# Side-chain swaps in a nanobody against a DUF7572 domain-containing protein

The target is a DUF7572 domain-containing protein from unclassified Caudoviricetes, possibly a single domain of it.

Target sequence: MTIDIAPQARTKIATLVKRDLDGFRGEAHLYHVTDGVHEGYVVVSGVVAFDTGPETYIFPADEHGNVVSWGELAGSFKGDIDHERALRDAGFTISLGELRAA

Starting nanobody, numbered sequentially along the chain: QVQLQESGGGLVQAGSSLRLACAATGSIASLARIGWYRQAPGKQRGMVAIISSLGNTKYADSVKGRFTISRDNAKNTVYLQMNSLKPEDTATYYCHAVSLESLLLKGGDYDYWGQGTQVTVSS

Co-folded model of the target and the binder:
């Protein structure tokens, strides 16, 4: 039996770090992200825009939740606020990780 | 901070075409939306056309089929191609933008406006 394995993209893991970041107009959460080689952070932000309704955006961020570039990343979408869907659309597997009590 | 500069306005006859340009400082890819509003004397300022960072467009009903918004990321400019102009299109046309930062963060200016360019359509 020959295993037919398509060329593998690196596994992309997003782990929730903090919910409800201060300073955002809507619901913004911080995730640690890794592809097994690189690591970093993203902010996933949901907002109800006055003219277009609900939207969800992903941006690169630092470990404190500051957005480092306002060019939106893949996975951003319009029509709803769904943080986990945005991450899945960007190709991440979402790890529950261990969340600490505040 | 975003600065917007319109150009391309003028006086034209009904049925003519005109192309407005809006040059932006900074990358237009960082704008959630950029587009055009217009205001005639005695009327409220109204949306004409907008284009999102993802390329989606929206038009006022009164201009659908006649006006086309487009963007040129290399020139950092958004255009409004106005065909089949009518006297009721006479107005000051304003470039307007909402940055992604302004949309998503508290505490800053929400939006940015150009100074306006006059379009006058004679019969």
């Amino acid at each position: 039996m020959t295993i037919d394995i398509a060329p593998q993209a690196r596994t992309k893991i997003a782990t929730l770090v903090k919910r409800d970041l201060d300073g955002f107009r809507g619901e913004a959460h911080l995730y640690h992200v890794t592809d097994g080689v690189h690591e970093g952070y993203v902010v996933v932000s949901g907002v109800v825009a006055f003219d277009t309704g609900p939207e969800t955006y992903i941006f690169p961020a630092d470990e404190h939740g500051n957005v480092v570039s306002w060019g939106e990343l893949a996975g951003s979408f319009k029509g709803d606020i769904d943080h986990e869907r945005a991450l899945r659309d960007a190709g991440f597997t979402i790890s529950l990780g261990e969340l600490r009590a505040a | 901070q975003v600065q917007l500069q319109e150009s391309g306005g003028g006086l034209v006859q009904a049925g003519s075409s005109l192309r407005l340009a809006c040059a932006a400082t900074g990358s237009i890819a960082s704008l959630a939306r950029i587009g055009w509003y217009r205001q005639a004397p005695g009327k409220q300022r109204g949306m004409v056309a907008i284009i999102s960072s993802l390329g989606n467009t929206k038009y006022a009903d009164s201009v659908k089929g006649r006006f086309t918004i487009s963007r040129d990321n290399a020139k950092n400019t958004v255009y409004l191609q106005m065909n089949s102009l009518k006297p009721e299109d006479t107005a000051t046309y304003y470039c307007h933008a909402v940055s992604l930062e302004s949309l998503l963060l508290k505490g800053g200016d929400y939006d940015y406006w150009g100074q306006g360019t006059q379009v006058t359509v004679s019969s």

None of these binders has been made or tested, and all structures and binding effects are predictions.

## Step 1: I50Y, S52W, S53K, L54K

Put simply, these CDR2 swaps are predicted to make the binder stick less tightly. Trp52 gains packing on the target's Thr52, but Lys53 gives up serine's hydrogen bond to the target's Glu72, and Lys54 only grazes that glutamate where leucine packed against it. Tyr50 finds no lasting contact, and the backbone of binder Leu103 loses its hydrogen bond to target Arg25. The starting sequence remains the working design.

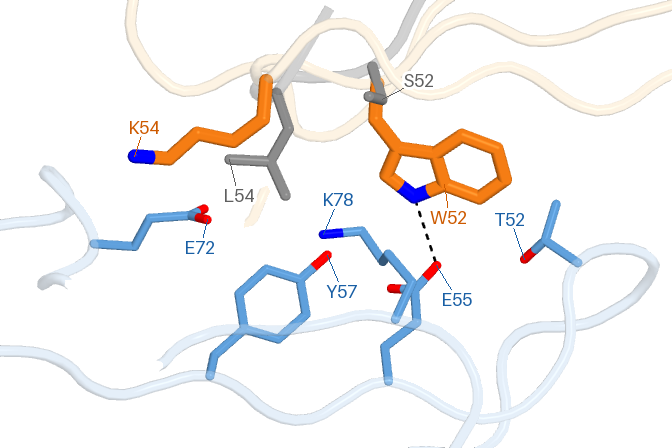
S52W and L54K near target Thr52, Glu55 and Glu72, with old side chains gray, new ones orange and target residues blue. Each close-up shows one of several predicted models, with close polar atoms joined by dashes; a bond that most other predictions lack is treated as absent in the text.

## Step 2: S52D, L100I, L103Y, L105H

Versus the working design, this variant is predicted to bind far worse, and it is dropped. It has no reliable pose, so its contacts are unknown. The replaced CDR3 leucines all made nonpolar contacts with the target: Leu100 with Tyr57, Phe59 and Trp70, Leu103 with Ala49 and Tyr57, and Leu105 with Phe24 and Trp70. Reshaping them together may spoil that fit.

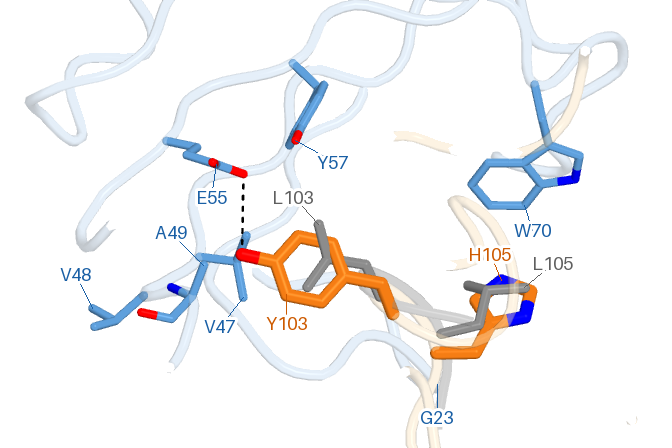
L103Y and L105H with target Val47, Ala49, Tyr57 and Trp70.

## Step 3: L100F, L104D

With both swaps in place, the binder is expected to hold the target more loosely, and neither is kept. No dependable pose emerges. The binder's Leu104 lies against target Val47, Tyr57, Phe59 and Trp70, where burying a charged aspartate is probably costly. The effect of Phe100 cannot be separated from it.

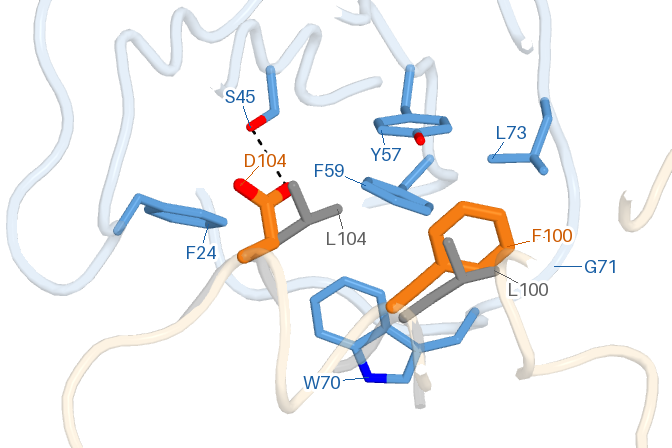
L104D and L100F with target Phe24, Tyr57, Phe59 and Trp70.

## Step 4: R33D, E101R

Computationally, the binder carrying these charge reversals compares unfavorably with the working design, which stays. In CDR1, Arg33 forms salt bridges with target Asp51 and Glu55 and a hydrogen bond to Thr52. Aspartate loses them and may be repelled by this acidic patch. Arg101 rests on target Trp70, as glutamate did. The pose shifts, giving CDR2 new contacts with target Glu55 and Tyr57 that evidently fail to compensate.

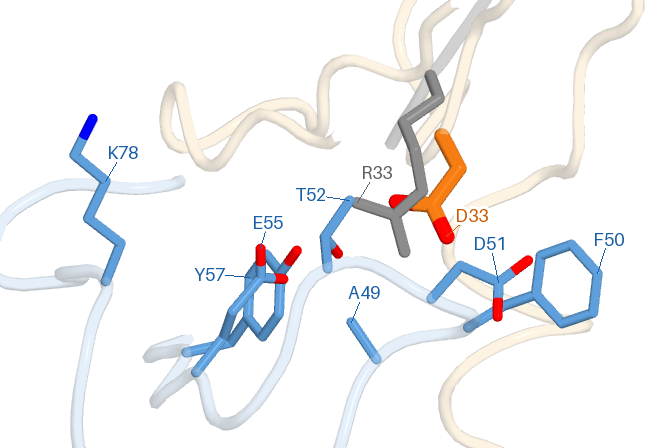
R33D beside target Asp51, Thr52 and Glu55.

## Step 5: L103N, L105F

Applied to this binder, the pair is predicted to be highly detrimental to binding and is discarded. Both leucines pack on the target and hydrogen-bond to its Arg25 through their backbones. A polar residue at 103 and a larger ring at 105 may unsettle this stretch, although the variant's pose is too uncertain to tell.

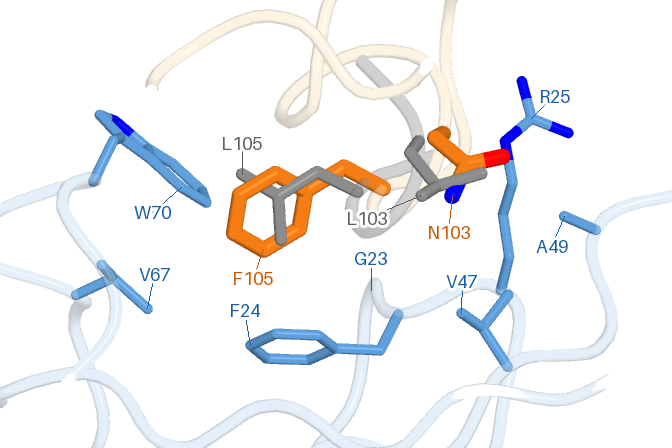
L105F and L103N with target Phe24, Arg25, Ala49 and Trp70.

## Step 6: A29L, S30G

With these CDR1 swaps, the variant is expected to roughly match the working design, which is retained. Neither alanine nor leucine at binder position 29 holds a contact, and Gly30 gives up only a faint touch on target Trp70.

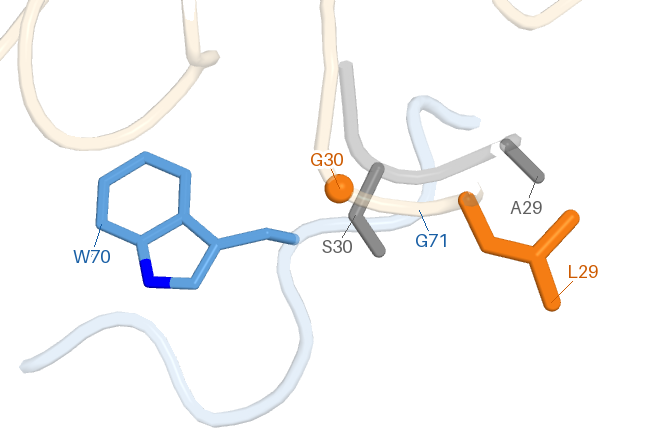
S30G and A29L near target Trp70 and Gly71.

## Step 7: L54H, L104F

In short, these swaps weaken the predicted grip and are not kept. The variant cannot be placed with confidence. Phenylalanine keeps binder position 104 hydrophobic, but may be too bulky beside target Val47 and Phe59. Histidine also replaces the leucine that packed on target Glu72, so either swap could be responsible.

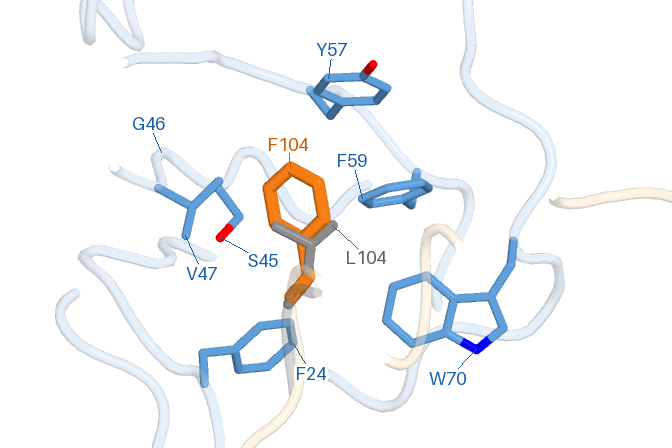
L104F with target Val47, Tyr57, Phe59 and Trp70.

## Step 8: K58F, K106S

Against the working design, this pair binds worse in the prediction and is set aside. Phe58 gains packing on target Lys78. Ser106 keeps the backbone hydrogen bond to target Gly23 and adds one from its side chain, but loses lysine's packing along Gly23, Phe24 and Arg25. The long aliphatic stem of lysine may be worth more than these gains.

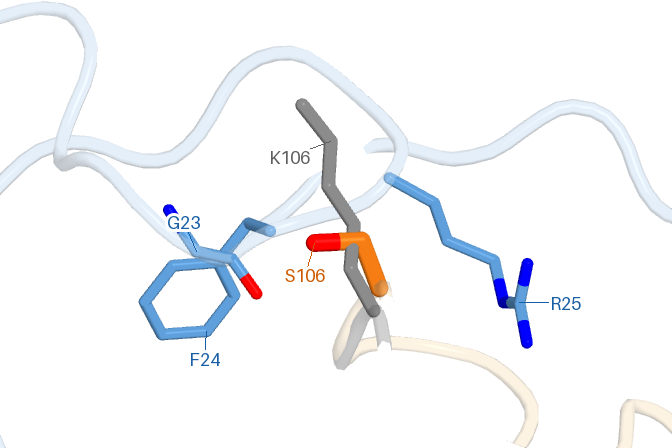
K106S beside target Gly23, Phe24 and Arg25.

## Step 9: L103P, L104F

Once these swaps are made, predicted binding is far looser, so the working design stands. No credible pose is found. Proline restricts the backbone just where CDR3 hydrogen-bonds to target Arg25, which may compound any crowding from the binder's Phe104.

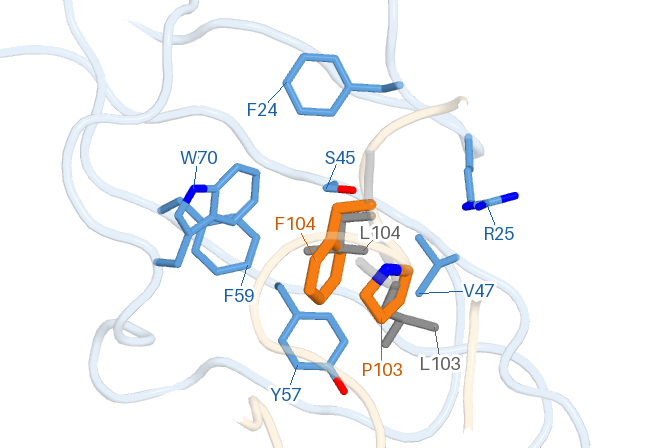
L104F and L103P with target Arg25, Val47, Tyr57 and Phe59.

## Step 10: S52I, L100Y, E101M, L103K

Computationally, this variant binds comparably to the working design and does not replace it. Tyr100 keeps leucine's contacts with target Tyr57, Phe59 and Trp70 and adds a hydrogen bond to Glu72. Lys103 trades its packing and backbone bond for a salt bridge with target Glu55 and a hydrogen bond to Tyr57, but approaches the like-charged Lys78. Met101 stays on target Trp70, and Ile52 makes no stable contact. Gains and losses appear to cancel.

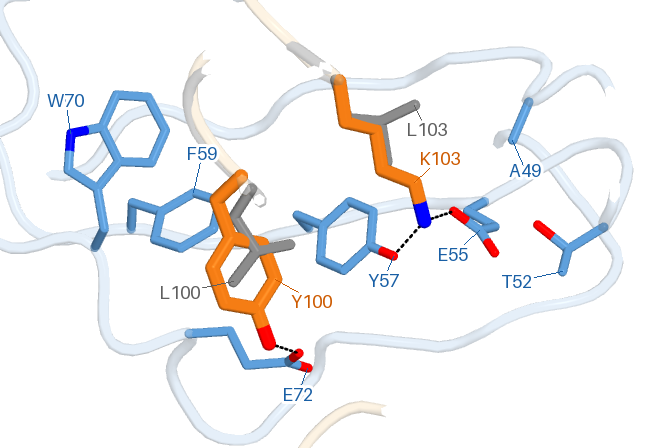
L103K and L100Y with target Glu55, Tyr57, Trp70 and Glu72.

## Step 11: A29S, L100F, L103A, G107P

Applied together, these swaps are predicted to benefit binding, and the variant becomes the working design. Phe100 sets an aromatic ring against target Tyr57, Phe59 and Trp70. Ala103 sheds leucine's contacts and only brushes target Arg25, while Ser29 and Pro107 touch the target lightly.

The pose shifts. Binder Ser52 now hydrogen-bonds to target Glu55, and binder Leu54 packs on Glu55 and Tyr57. Binder Arg33 loses its salt bridge to Asp51, and binder Leu104 leaves Tyr57 and Trp70. A larger residue at 100 and a smaller one at 103 may let CDR2 settle closer, but no swap is isolated.

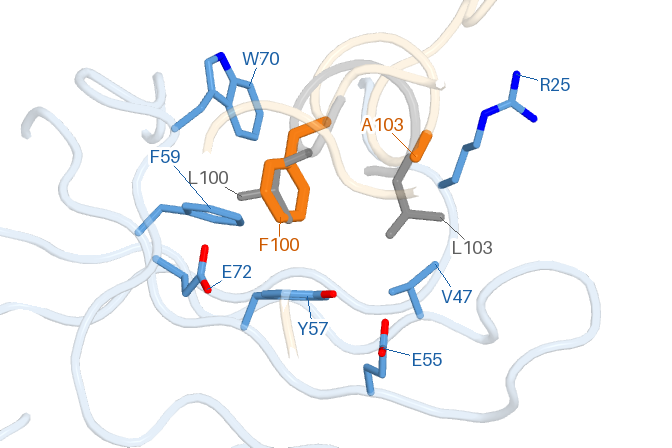
L100F and L103A with target Arg25, Tyr57, Phe59 and Trp70.

## Step 12: R33P, L54F, E101D, L104F

If these swaps go ahead, the working design is expected to be by far the better binder, so it stays. The variant has no trustworthy pose. Proline cannot reproduce Arg33's bonds to target Thr52 and Glu55. The binder's Leu54 now nestles among target Glu55, Tyr57, Glu72, Ser76, Phe77 and Lys78, where phenylalanine may not fit.

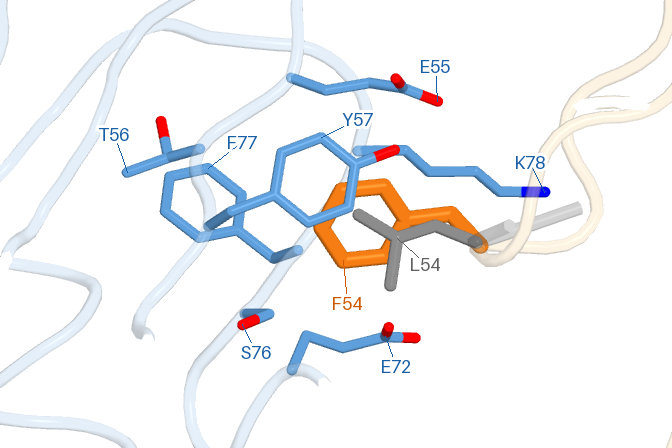
L54F laid onto the earlier design's pose, with target Glu55, Tyr57, Phe77 and Lys78.

## Step 13: N56G, F100L, A103L, K106S

Put simply, this set is predicted to loosen binding, and it is not carried forward. The restored leucines pack on the target, and Leu103 regains its backbone bond to target Arg25, but binder Ser52 loses its bond to Glu55. Gly56 drops asparagine's contacts with target Thr52 and Lys78. Ser106 barely reaches the target, consistent with step 8 in favoring lysine there.

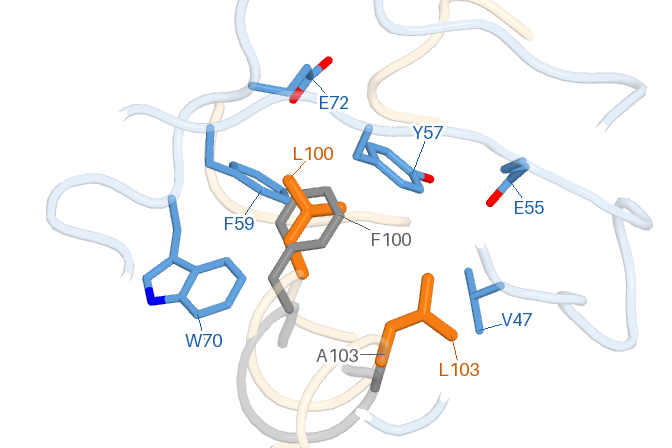
F100L and A103L with target Val47, Tyr57, Phe59 and Trp70.

## Step 14: A32L, S53T, L54Y, G108A

Versus the working design, this variant is predicted to bind far worse and is dropped. Every swap adds bulk at or near the interface, and no convincing pose results. Tyrosine may overfill the site occupied by binder Leu54, though the cause is unresolved.

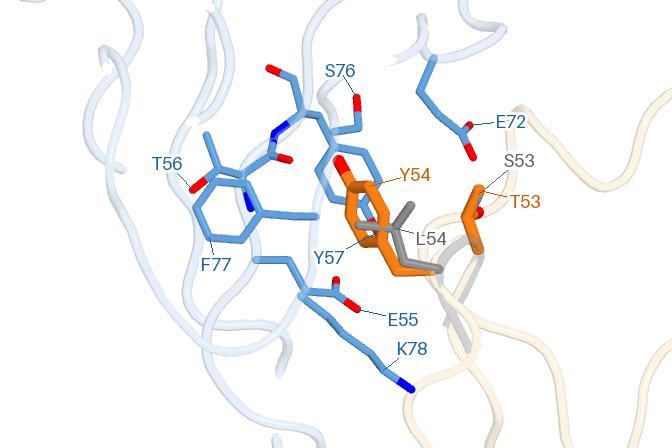
L54Y and S53T laid onto the earlier design's pose, with target Tyr57, Glu72 and Phe77.

## Step 15: S29R, S30I, S53L, L104Y

With these swaps made, the binder is expected to hold the target much more loosely, and they are discarded. The pose is indeterminate. Leu53 lacks the hydroxyl that bonds to target Glu72, and Tyr104 brings another large ring to the site beside target Val47 and Phe59.

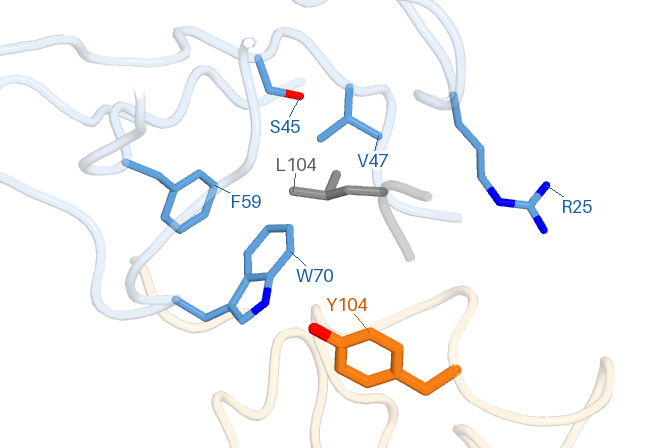
L104Y laid onto the earlier design's pose, with target Arg25, Val47 and Phe59.

## Step 16: S29A, R33T, S52E, L105V

Computationally, this variant compares very unfavorably with the working design, which stays. No reliable pose is available. Thr33 removes a positive partner of target Glu55 while Glu52 brings a negative charge toward it, a plausible source of repulsion. The shorter Val105 may also pack less well on target Phe24 and Trp70.

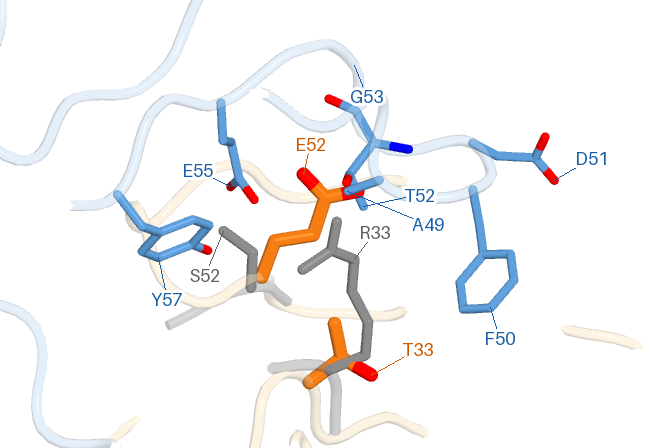
R33T and S52E laid onto the earlier design's pose, with target Asp51, Thr52 and Glu55.

## Step 17: S30T, N56G

Applied to this binder, the pair is predicted to benefit binding and gives the new working design. Thr30, with its extra methyl group, packs on target Trp70, which serine only grazed. Gly56 loses asparagine's hydrogen bond and packing, yet binder Ala32 and Ala103 now pack on target Phe50, and binder Ser52 on target Thr52. Glycine may permit a closer approach, but it also appears in step 13, so any benefit depends on context.

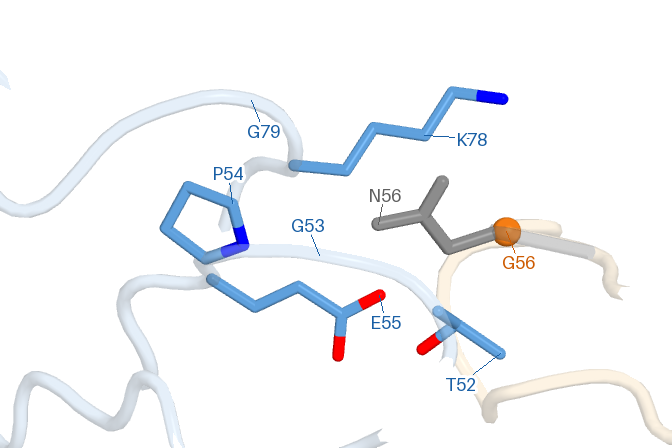
N56G beside target Thr52, Glu55 and Lys78.

## Step 18: L54I, A103L

If these swaps go ahead, the working design is expected to remain much the better binder, and it is retained. Ile54 packs only on target Glu72, abandoning leucine's contacts with Glu55, Tyr57, Ser76, Phe77 and Lys78. Leu103 meets target Val47 instead of Phe50, and binder Ala32 and Arg33 also leave Phe50. Regained hydrogen bonds to target Glu72 and Arg25 apparently cannot offset the lost packing.

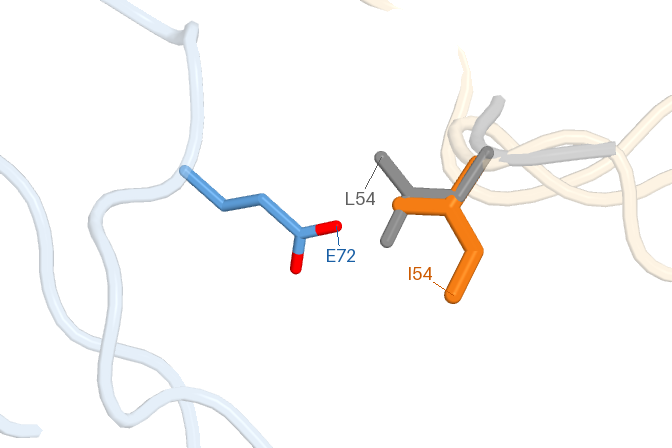
L54I near target Glu72, with the old binder laid onto the new pose.

## Step 19: S29I, A32Y, F100V, G108F

In short, these swaps are predicted to make the binder stick far less tightly, and they are not kept. No firm pose emerges. Val100 probably covers less of the target's aromatic patch, while Tyr32 and Phe108 put large rings where small residues meet target Phe50 and Arg25.

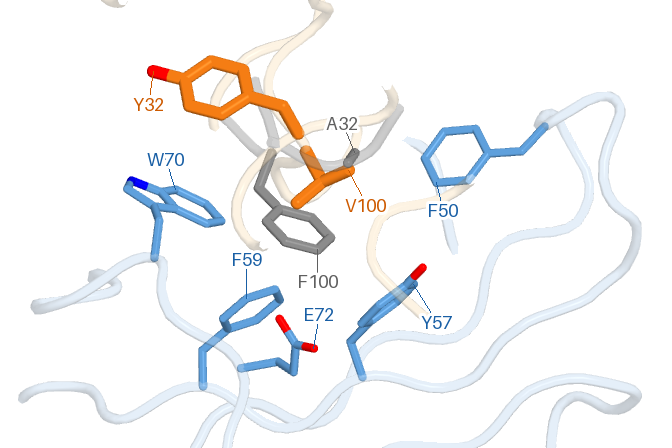
F100V and A32Y laid onto the earlier design's pose, with target Phe50, Tyr57, Phe59 and Trp70.

## What this target wants from a binder

The best design comes from step 17 and carries A29S, S30T, N56G, L100F, L103A and G107P. It is predicted to bind far better than the start, with moderate confidence in the modelled interface.

Final sequence: QVQLQESGGGLVQAGSSLRLACAATGSISTLARIGWYRQAPGKQRGMVAIISSLGGTKYADSVKGRFTISRDNAKNTVYLQMNSLKPEDTATYYCHAVSFESALLKPGDYDYWGQGTQVTVSS

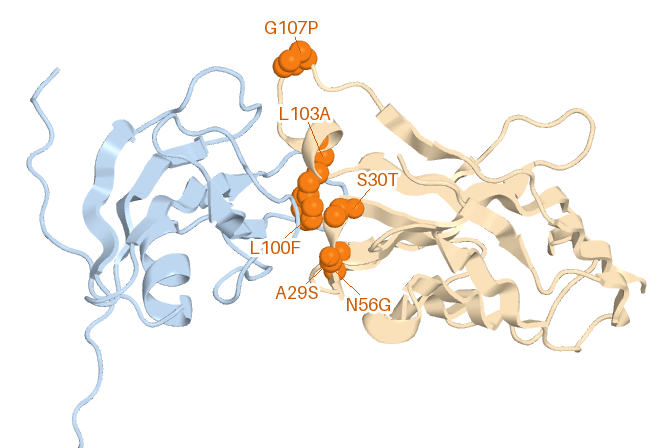
The whole final complex, with the target pale blue, the binder pale orange and side chains that differ from the start as orange spheres.

The predictions favor close nonpolar packing, led by CDR3. Binder position 100 suits phenylalanine against target Tyr57, Phe59 and Trp70. Leucine is favored at 104, on target Val47 and Phe59, and at 105, on Phe24 and Trp70. Lys106 lays its long side chain along target Gly23 to Arg25, while the backbones of binder residues 104, 105, 106 and 108 hydrogen-bond to that loop.

In CDR2, the predictions favor Leu54 between the target's Tyr57 and its Ser76 to Lys78 loop, with Ser52 bonding to target Glu55. Small binder residues suit the rest: Thr30 on target Trp70, Ala32 and Ala103 on Phe50, and Gly56. Binder Arg33 is favored beside the acidic patch, although it ends up packing on target Phe50 without its salt bridges.

Every variant that replaces Arg33, Leu54, Leu104, Leu105 or Lys106 fares worse, though always in combination with other swaps. The predictions thus advise against rings or charge at 104, beta-branched residues at 54 or 100, serine at 106, acidic side chains facing target Asp51 and Glu55, and trading broad packing for extra hydrogen bonds.